The target is an EthD domain-containing protein: MIKSVSLLFRNPSLSPEEFRAYWEDVHAPLVKKLLPGLIHYCGSFPVPGADTSPHGEAIDCDGIVELGWPDMATMNRDMASPAFNTPEREASSARLMDISRTKVRIVEQVDVDLGG

The starting nanobody, numbered sequentially along the chain: QVQLVESGGGLVQAGGSLRLSCAASGRTDSIFIMGWFRQAPGKERDIVAAITLFDDEGYYADSVKGRFTISRDNAKNTVYLQMNSLKPEDTAVYYCNANGFFGLIRGNPDSWGQGTQVTVSS

Predicted structure:
């Protein structure tokens, strides 16, 4: 599985609760519709008070979003499509997050068998 | 910052061809996607074609599919738009856009070139 792992920073106009609610109720449903090649899509939100970075170089994002595709070709087709690259999707992204602070890594997922 | 320079526009007869170029310079290591947009007078900028820098296949608006081809040369940080079978309705200023993973972003002035005029006479 090829994944994008994105560190998101909320739009300053949103509280953390509003950021998560907008992502769950509005943004994620839109993106799911516009990226038909997805085989994985999840969001992870910080647990309050659970910062485990002892040296002060914490990952200070407001959320971590993962999009997964079978391969690079499917990812490229979705992300470059005219259907995804619309003013509506751009406006939704801007309402959710500060795009200028976002950090993204494209990764290959390796699963470890836990023997269950 | 990324700087984008378009070239190759001009006046052409209907049925003719043009090839546009967009050369990227500056902080090009963060570019994931490049695309072409066009703006006719009194209209918004509409997407024409896009390509990621990890693919050889371009993706197109329905109005240009089969007539236009986007391609890339990563060694030169350049994308091209080959425009064939041009129609008067293709007349517009053509703009290049380059962005990171979250797609082509219209609202960032630094993501655009200055544009190149394409005029197709009937």
């Amino acid at each position: 599985m090829i994944k994008s792992v994105s560190l998101l920073f909320r739009n300053p106009s949103l509280s953390p609760e509003e950021f998560r609610a907008y992502w769950e109720d509005v943004h994620a449903p839109l993106v799911k519709k516009l990226l038909p090649g997805l085989i994985h899509y999840c969001g992870s939100f910080p647990v309050p008070g659970a910062d485990t970075s002892p040296h002060g170089e914490a990952i200070d994002c407001d959320g971590i979003v993962e999009l997964g595709w079978p391969d690079m070709a499917t990812m490229n087709r979705d992300m470059a499509s005219p259907a995804f690259n619309t003013p509506e999707r751009e406006a939704s992204s801007a309402r959710l997050m500060d795009i200028s602070r976002t950090k993204v890594r494209i990764v290959e997922q390796v699963d470890v068998d836990l023997g269950g | 910052q990324v700087q984008l320079v378009e070239s190759g526009g001009g006046l052409v007869q209907a049925g003719g061809s043009l090839r546009l170029s967009c050369a990227a310079s500056g902080r090009t290591d963060s570019i994931f996607i490049m695309g072409w947009f066009r703006q006719a007078p009194g209209k918004e900028r509409d997407i024409v074609a896009a390509i990621t820098l990890f693919d050889d296949e371009g993706y197109y608006a329905d109005s240009v599919k089969g007539r236009f081809t986007i391609s890339r040369d990563n060694a030169k940080n350049t994308v091209y738009l080959q425009m064939n079978s041009l129609k008067p309705e293709d007349t517009a200023v053509y703009y290049c856009n380059a962005n990171g993973f979250f797609g082509l972003i219209r609202g960032n002035p630094d993501s655009w070139g200055q544009g190149t005029q394409v005029t197709v006479s009937s």

All structures and binding outcomes here are computed predictions, not measurements.

The F54Y/Y59K variant of the binder gains predicted affinity and becomes the reference. In CDR2, Y54 keeps phenylalanine's contact with target M72 and the backbone hydrogen bond to N76. K59 still lies against target R77 and A80 but trades N76 for S81. These small shifts don't clearly explain the gain.

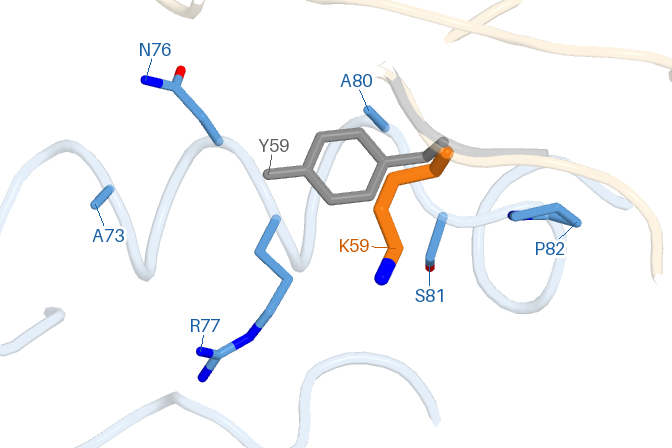
Y59K beside target N76, R77, A80 and S81, with the old side chain gray, the new one orange and the target blue. In every panel, a dashed line is a polar contact in that particular model; a bond that most other predictions lack is treated as absent in the text.

Making I33Q, T52R, F102I and R106S together brings a large predicted loss in complex formation, and no reliable pose emerges. In the reference's CDR3, F102 nestles among target S6, L8, M97, T102 and V104, while R106 forms a salt bridge with target E90. Losing either could matter, as could putting a bulky arginine beside target N76.

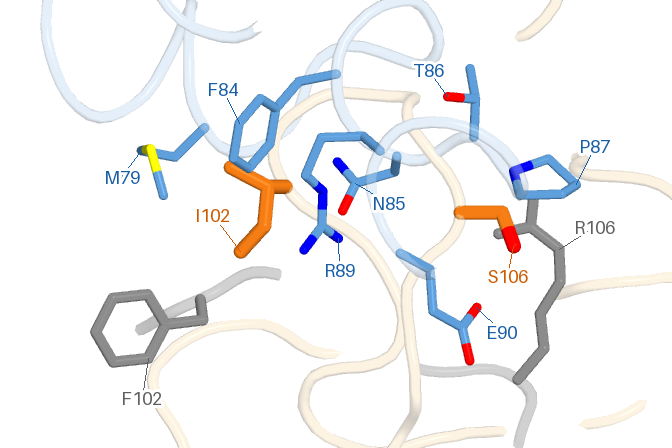
F102I and R106S laid onto the earlier pose, near target F84, N85, R89 and E90.

With F101K and I105V, modelled binding deteriorates sharply against the reference, leaving no trustworthy placement. Binder F101 normally sits in a mostly greasy patch including target W69, M75, M79 and V104. Burying a charge there is probably costly, though valine may also reach target I99 less well.

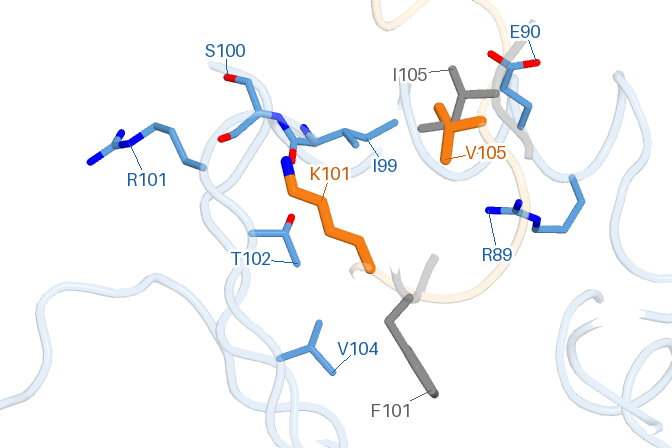
F101K and I105V with target E90, I99, T102 and V104.

F101Y plus R106D is expected to lower affinity greatly, again without a dependable pose. Tyrosine brings a hydroxyl to the greasy patch, and aspartate puts a negative charge by target E90. Either could be responsible.

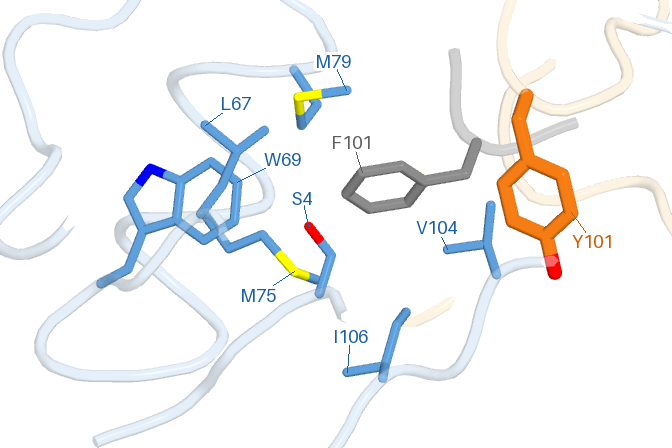
F101Y laid onto the earlier pose, among target S4, W69, M75 and M79.

The D55Y/R106W design loses predicted affinity. Y55 adds contact with target A73, and binder E57 finds a salt bridge to target R77. However, tryptophan cannot keep the salt bridge to target E90 or the hydrogen bond to N85, and binder Y54 loses its backbone bond to target N76. Those losses may outweigh the additions.

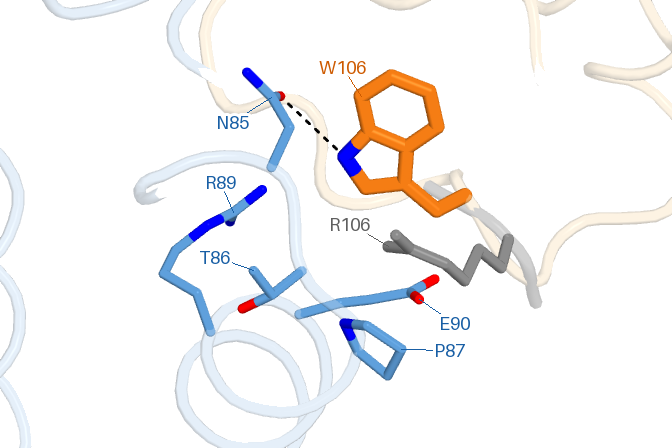
R106W beside target N85, P87 and E90.

For D55G, K59N, R106T and G107N, the computed consequence is a gain, and all four enter the reference. N59 hydrogen-bonds to the backbone of target R77 and touches A80, S81 and P82. T106 replaces the salt bridge to target E90 with a hydrogen bond, while both it and N107 retain backbone bonds there. G55 nearly lets go of target N76, and binder F101 and F102 shed some packing. The short polar side chains plausibly compensate, but no swap is isolated.

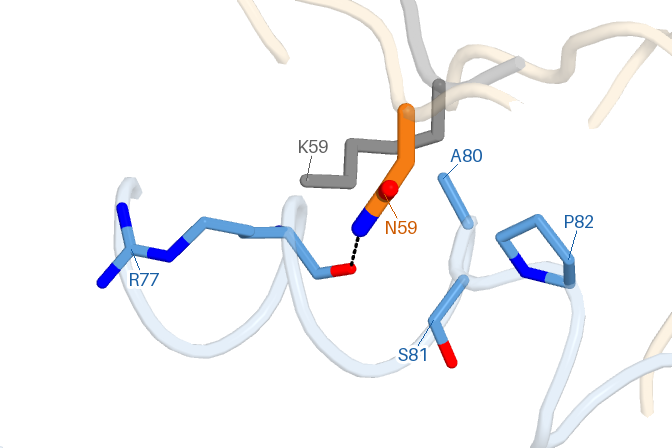
K59N beside target R77, A80, S81 and P82.

With F32Y, F101Y, G103A and I105L, predicted binding falls below the new reference. In CDR1, Y32 only grazes target M75, M79 and I106, where phenylalanine fits closely. Y101 shifts to target I99 and T102, and binder F102 moves toward the vacated patch, losing its backbone bond to target R89. The hydroxyls may suit this surface poorly, despite new contacts from A103 to target F84 and from L105 to target I99.

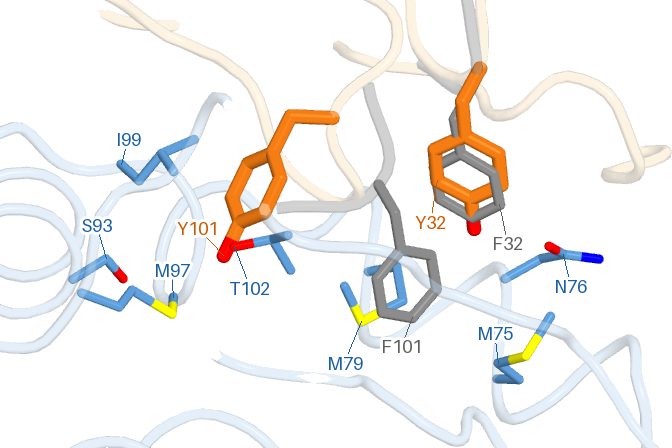
F101Y and F32Y with target M75, M79, I99 and T102.

F32Q, F102V, L104G and I105V are expected to cut affinity severely, and the binder cannot be placed with confidence. Every swap removes hydrophobic surface from a contacting residue, so lost packing is a likely cause.

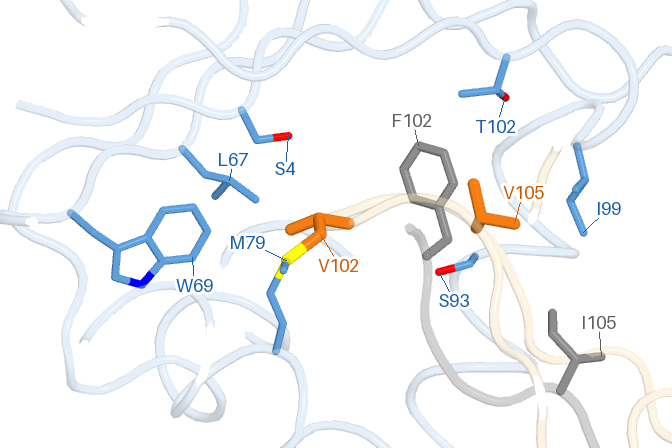
F102V and I105V with target W69, M79, I99 and T102.

The N59T/L104E variant loses a great deal of predicted affinity. T59 hydrogen-bonds to the target backbone at A80 instead of R77. E104 leaves target N85 for E90 and I99, while binder F102 loses its bond to target R89. A displaced CDR3 with like charges side by side may account for the drop.

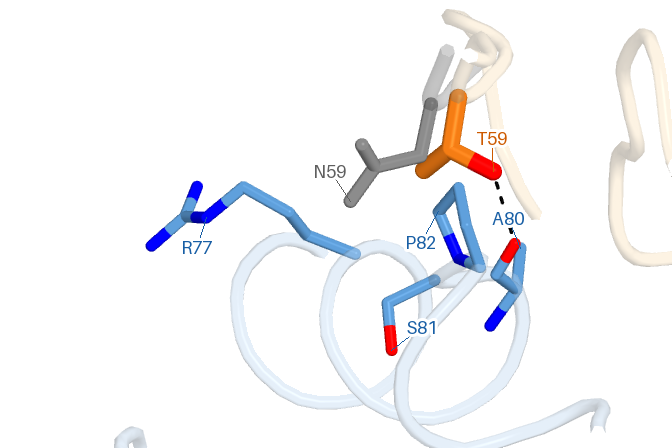
N59T beside target R77, A80 and S81.

Combining I33L with G103K means a large loss in modelled complex formation. L33 still rests on target A80, and K103 only brushes target E90 and I99. The backbone bonds from binder L104 to target N85 and binder T106 to target E90 disappear, suggesting that the loop's shape depends on glycine.

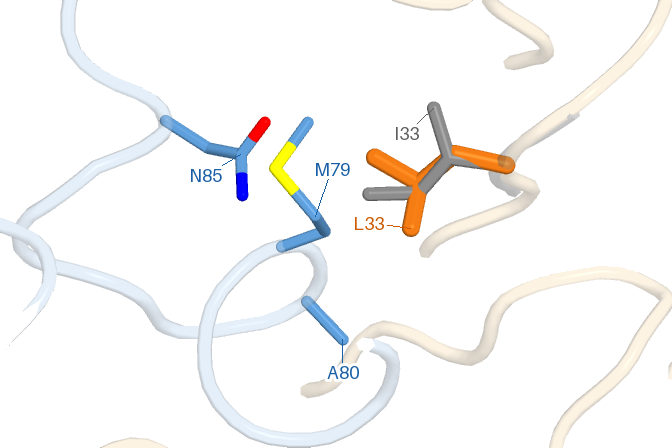
I33L beside target M79, A80 and N85.

With N59Y and I105L, computed binding is far weaker than the reference's. Tyrosine still touches target A80 and P82 but lacks the hydrogen bond to R77, and L105 moves from target E90 to N85. Even restoring a starting residue alongside a conservative swap can apparently be costly.

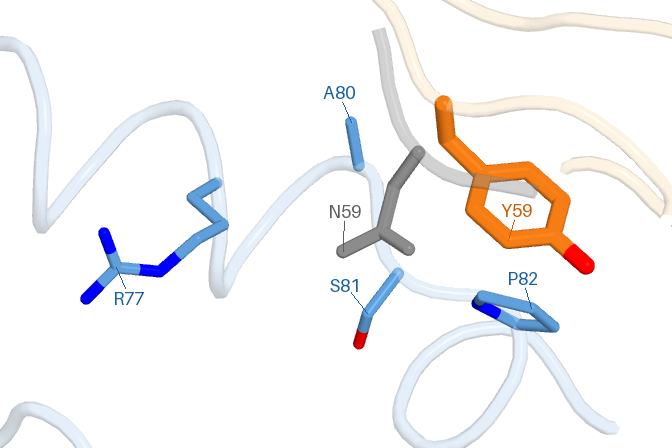
N59Y beside target R77, A80 and P82.

G55Y, F101Y, F102Y and L104F are expected to reduce affinity greatly. Y55 reaches target A73, and Y101 hydrogen-bonds to target S4. But Y102 loses its packing against target M97, T102 and V104, and F104 loses the backbone bond to target N85. The added contacts seem a poor exchange.

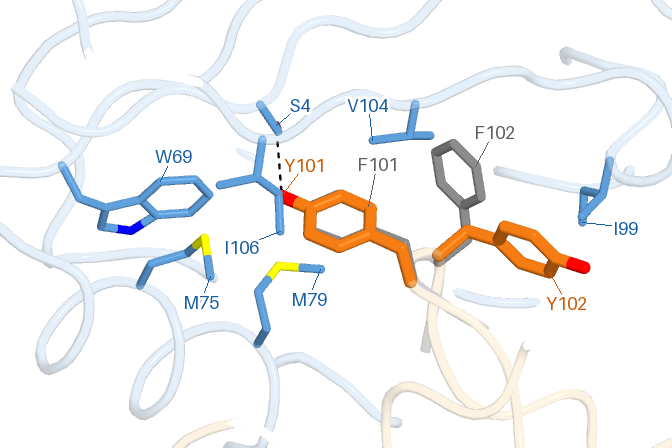
F102Y and F101Y with target S4, M79, V104 and I106.

The I33Q/L104Y design loses predicted affinity. Q33 gives up contact with target A80 for hydrogen bonds to N85 and the M79 backbone, while Y104 abandons target N85 for I99. New hydrogen bonds must repay the cost of shedding water, and these may not cover the lost contacts too.

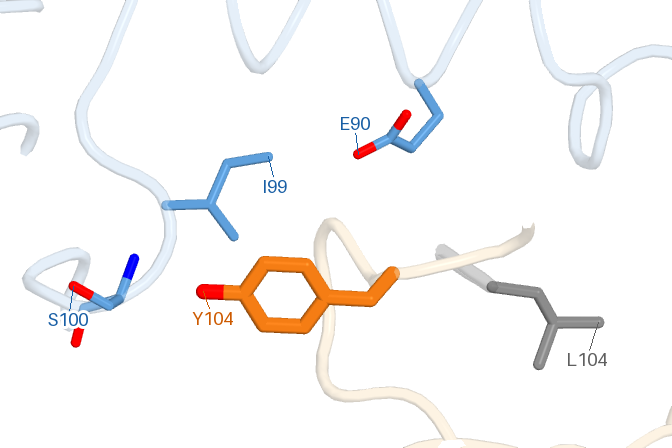
L104Y near target E90, I99 and S100, with the old binder laid onto the new pose.

For Y54L, N59Y, F101A and I105F, the predicted result is a large loss, with no convincing complex. Alanine removes the ring that meets target S4, M79 and V104, and the CDR2 swaps remove the ring against target M72 and the amide by R77. Their separate costs are unknown.

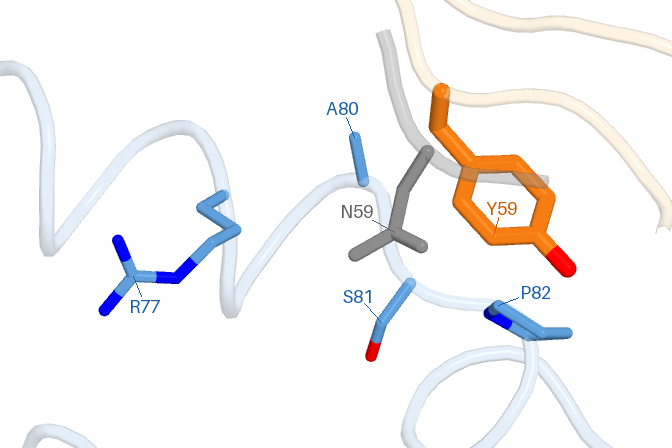
N59Y with target R77, A80, S81 and P82.

With N99G and I105R, modelled binding improves, and both swaps join the reference. Binder position 99 has no consistent target contact before or after, and R105 only skims target E90, which isoleucine lies against. The contacts don't explain the gain, although altered loop flexibility or longer-range charge attraction could contribute.

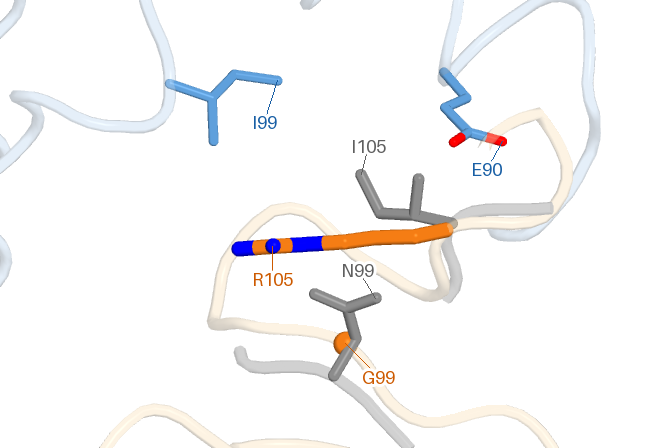
I105R and N99G with target E90 and I99.

T52S with R105I is expected to lower affinity, so neither is kept. Serine preserves the hydrogen bond to target N76, and binder position 105 stays marginal at target E90. Binder F101 regains target W69 and M75, but Y54 loses target M72 and I106, and N59 loses target P82. Threonine's methyl may help seat CDR2, though removing the arginine could also matter.

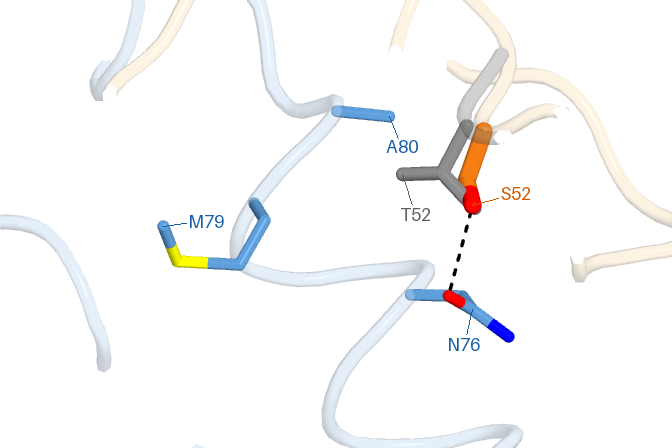
T52S beside target N76, M79 and A80.

The best design carries F54Y, D55G, Y59N, N99G, I105R, R106T and G107N. Its interface is confidently modelled, and its predicted binding is far better than the start's.

Its sequence: QVQLVESGGGLVQAGGSLRLSCAASGRTDSIFIMGWFRQAPGKERDIVAAITLYGDEGNYADSVKGRFTISRDNAKNTVYLQMNSLKPEDTAVYYCNAGGFFGLRTNNPDSWGQGTQVTVSS

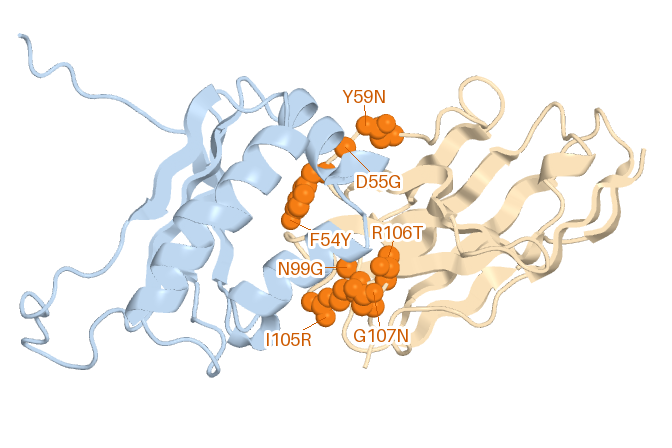
The final complex, with the target pale blue, the binder pale orange and side chains that differ from the start as orange spheres.

The predictions favor a hydrophobic core with polar edges. Keep phenylalanine at binder positions 32, 101 and 102, facing the target's M75/M79 helix and neighbouring strands, and keep I33 against target A80. In CDR2, they favor T52 and an aromatic at 54 near target N76 and M72, with asparagine at 59 bonding to the backbone of target R77. In CDR3, they favor G103, L104 against target N85, and short polar residues at 106 and 107 bonding to target E90, where a salt bridge is dispensable.

Because every design combines swaps, these preferences remain inferences. On that basis, avoid shrinking the core rings or adding hydroxyls or charge to them, placing acids near target E90, and disturbing the CDR3 backbone bonds to target N85, R89 and E90.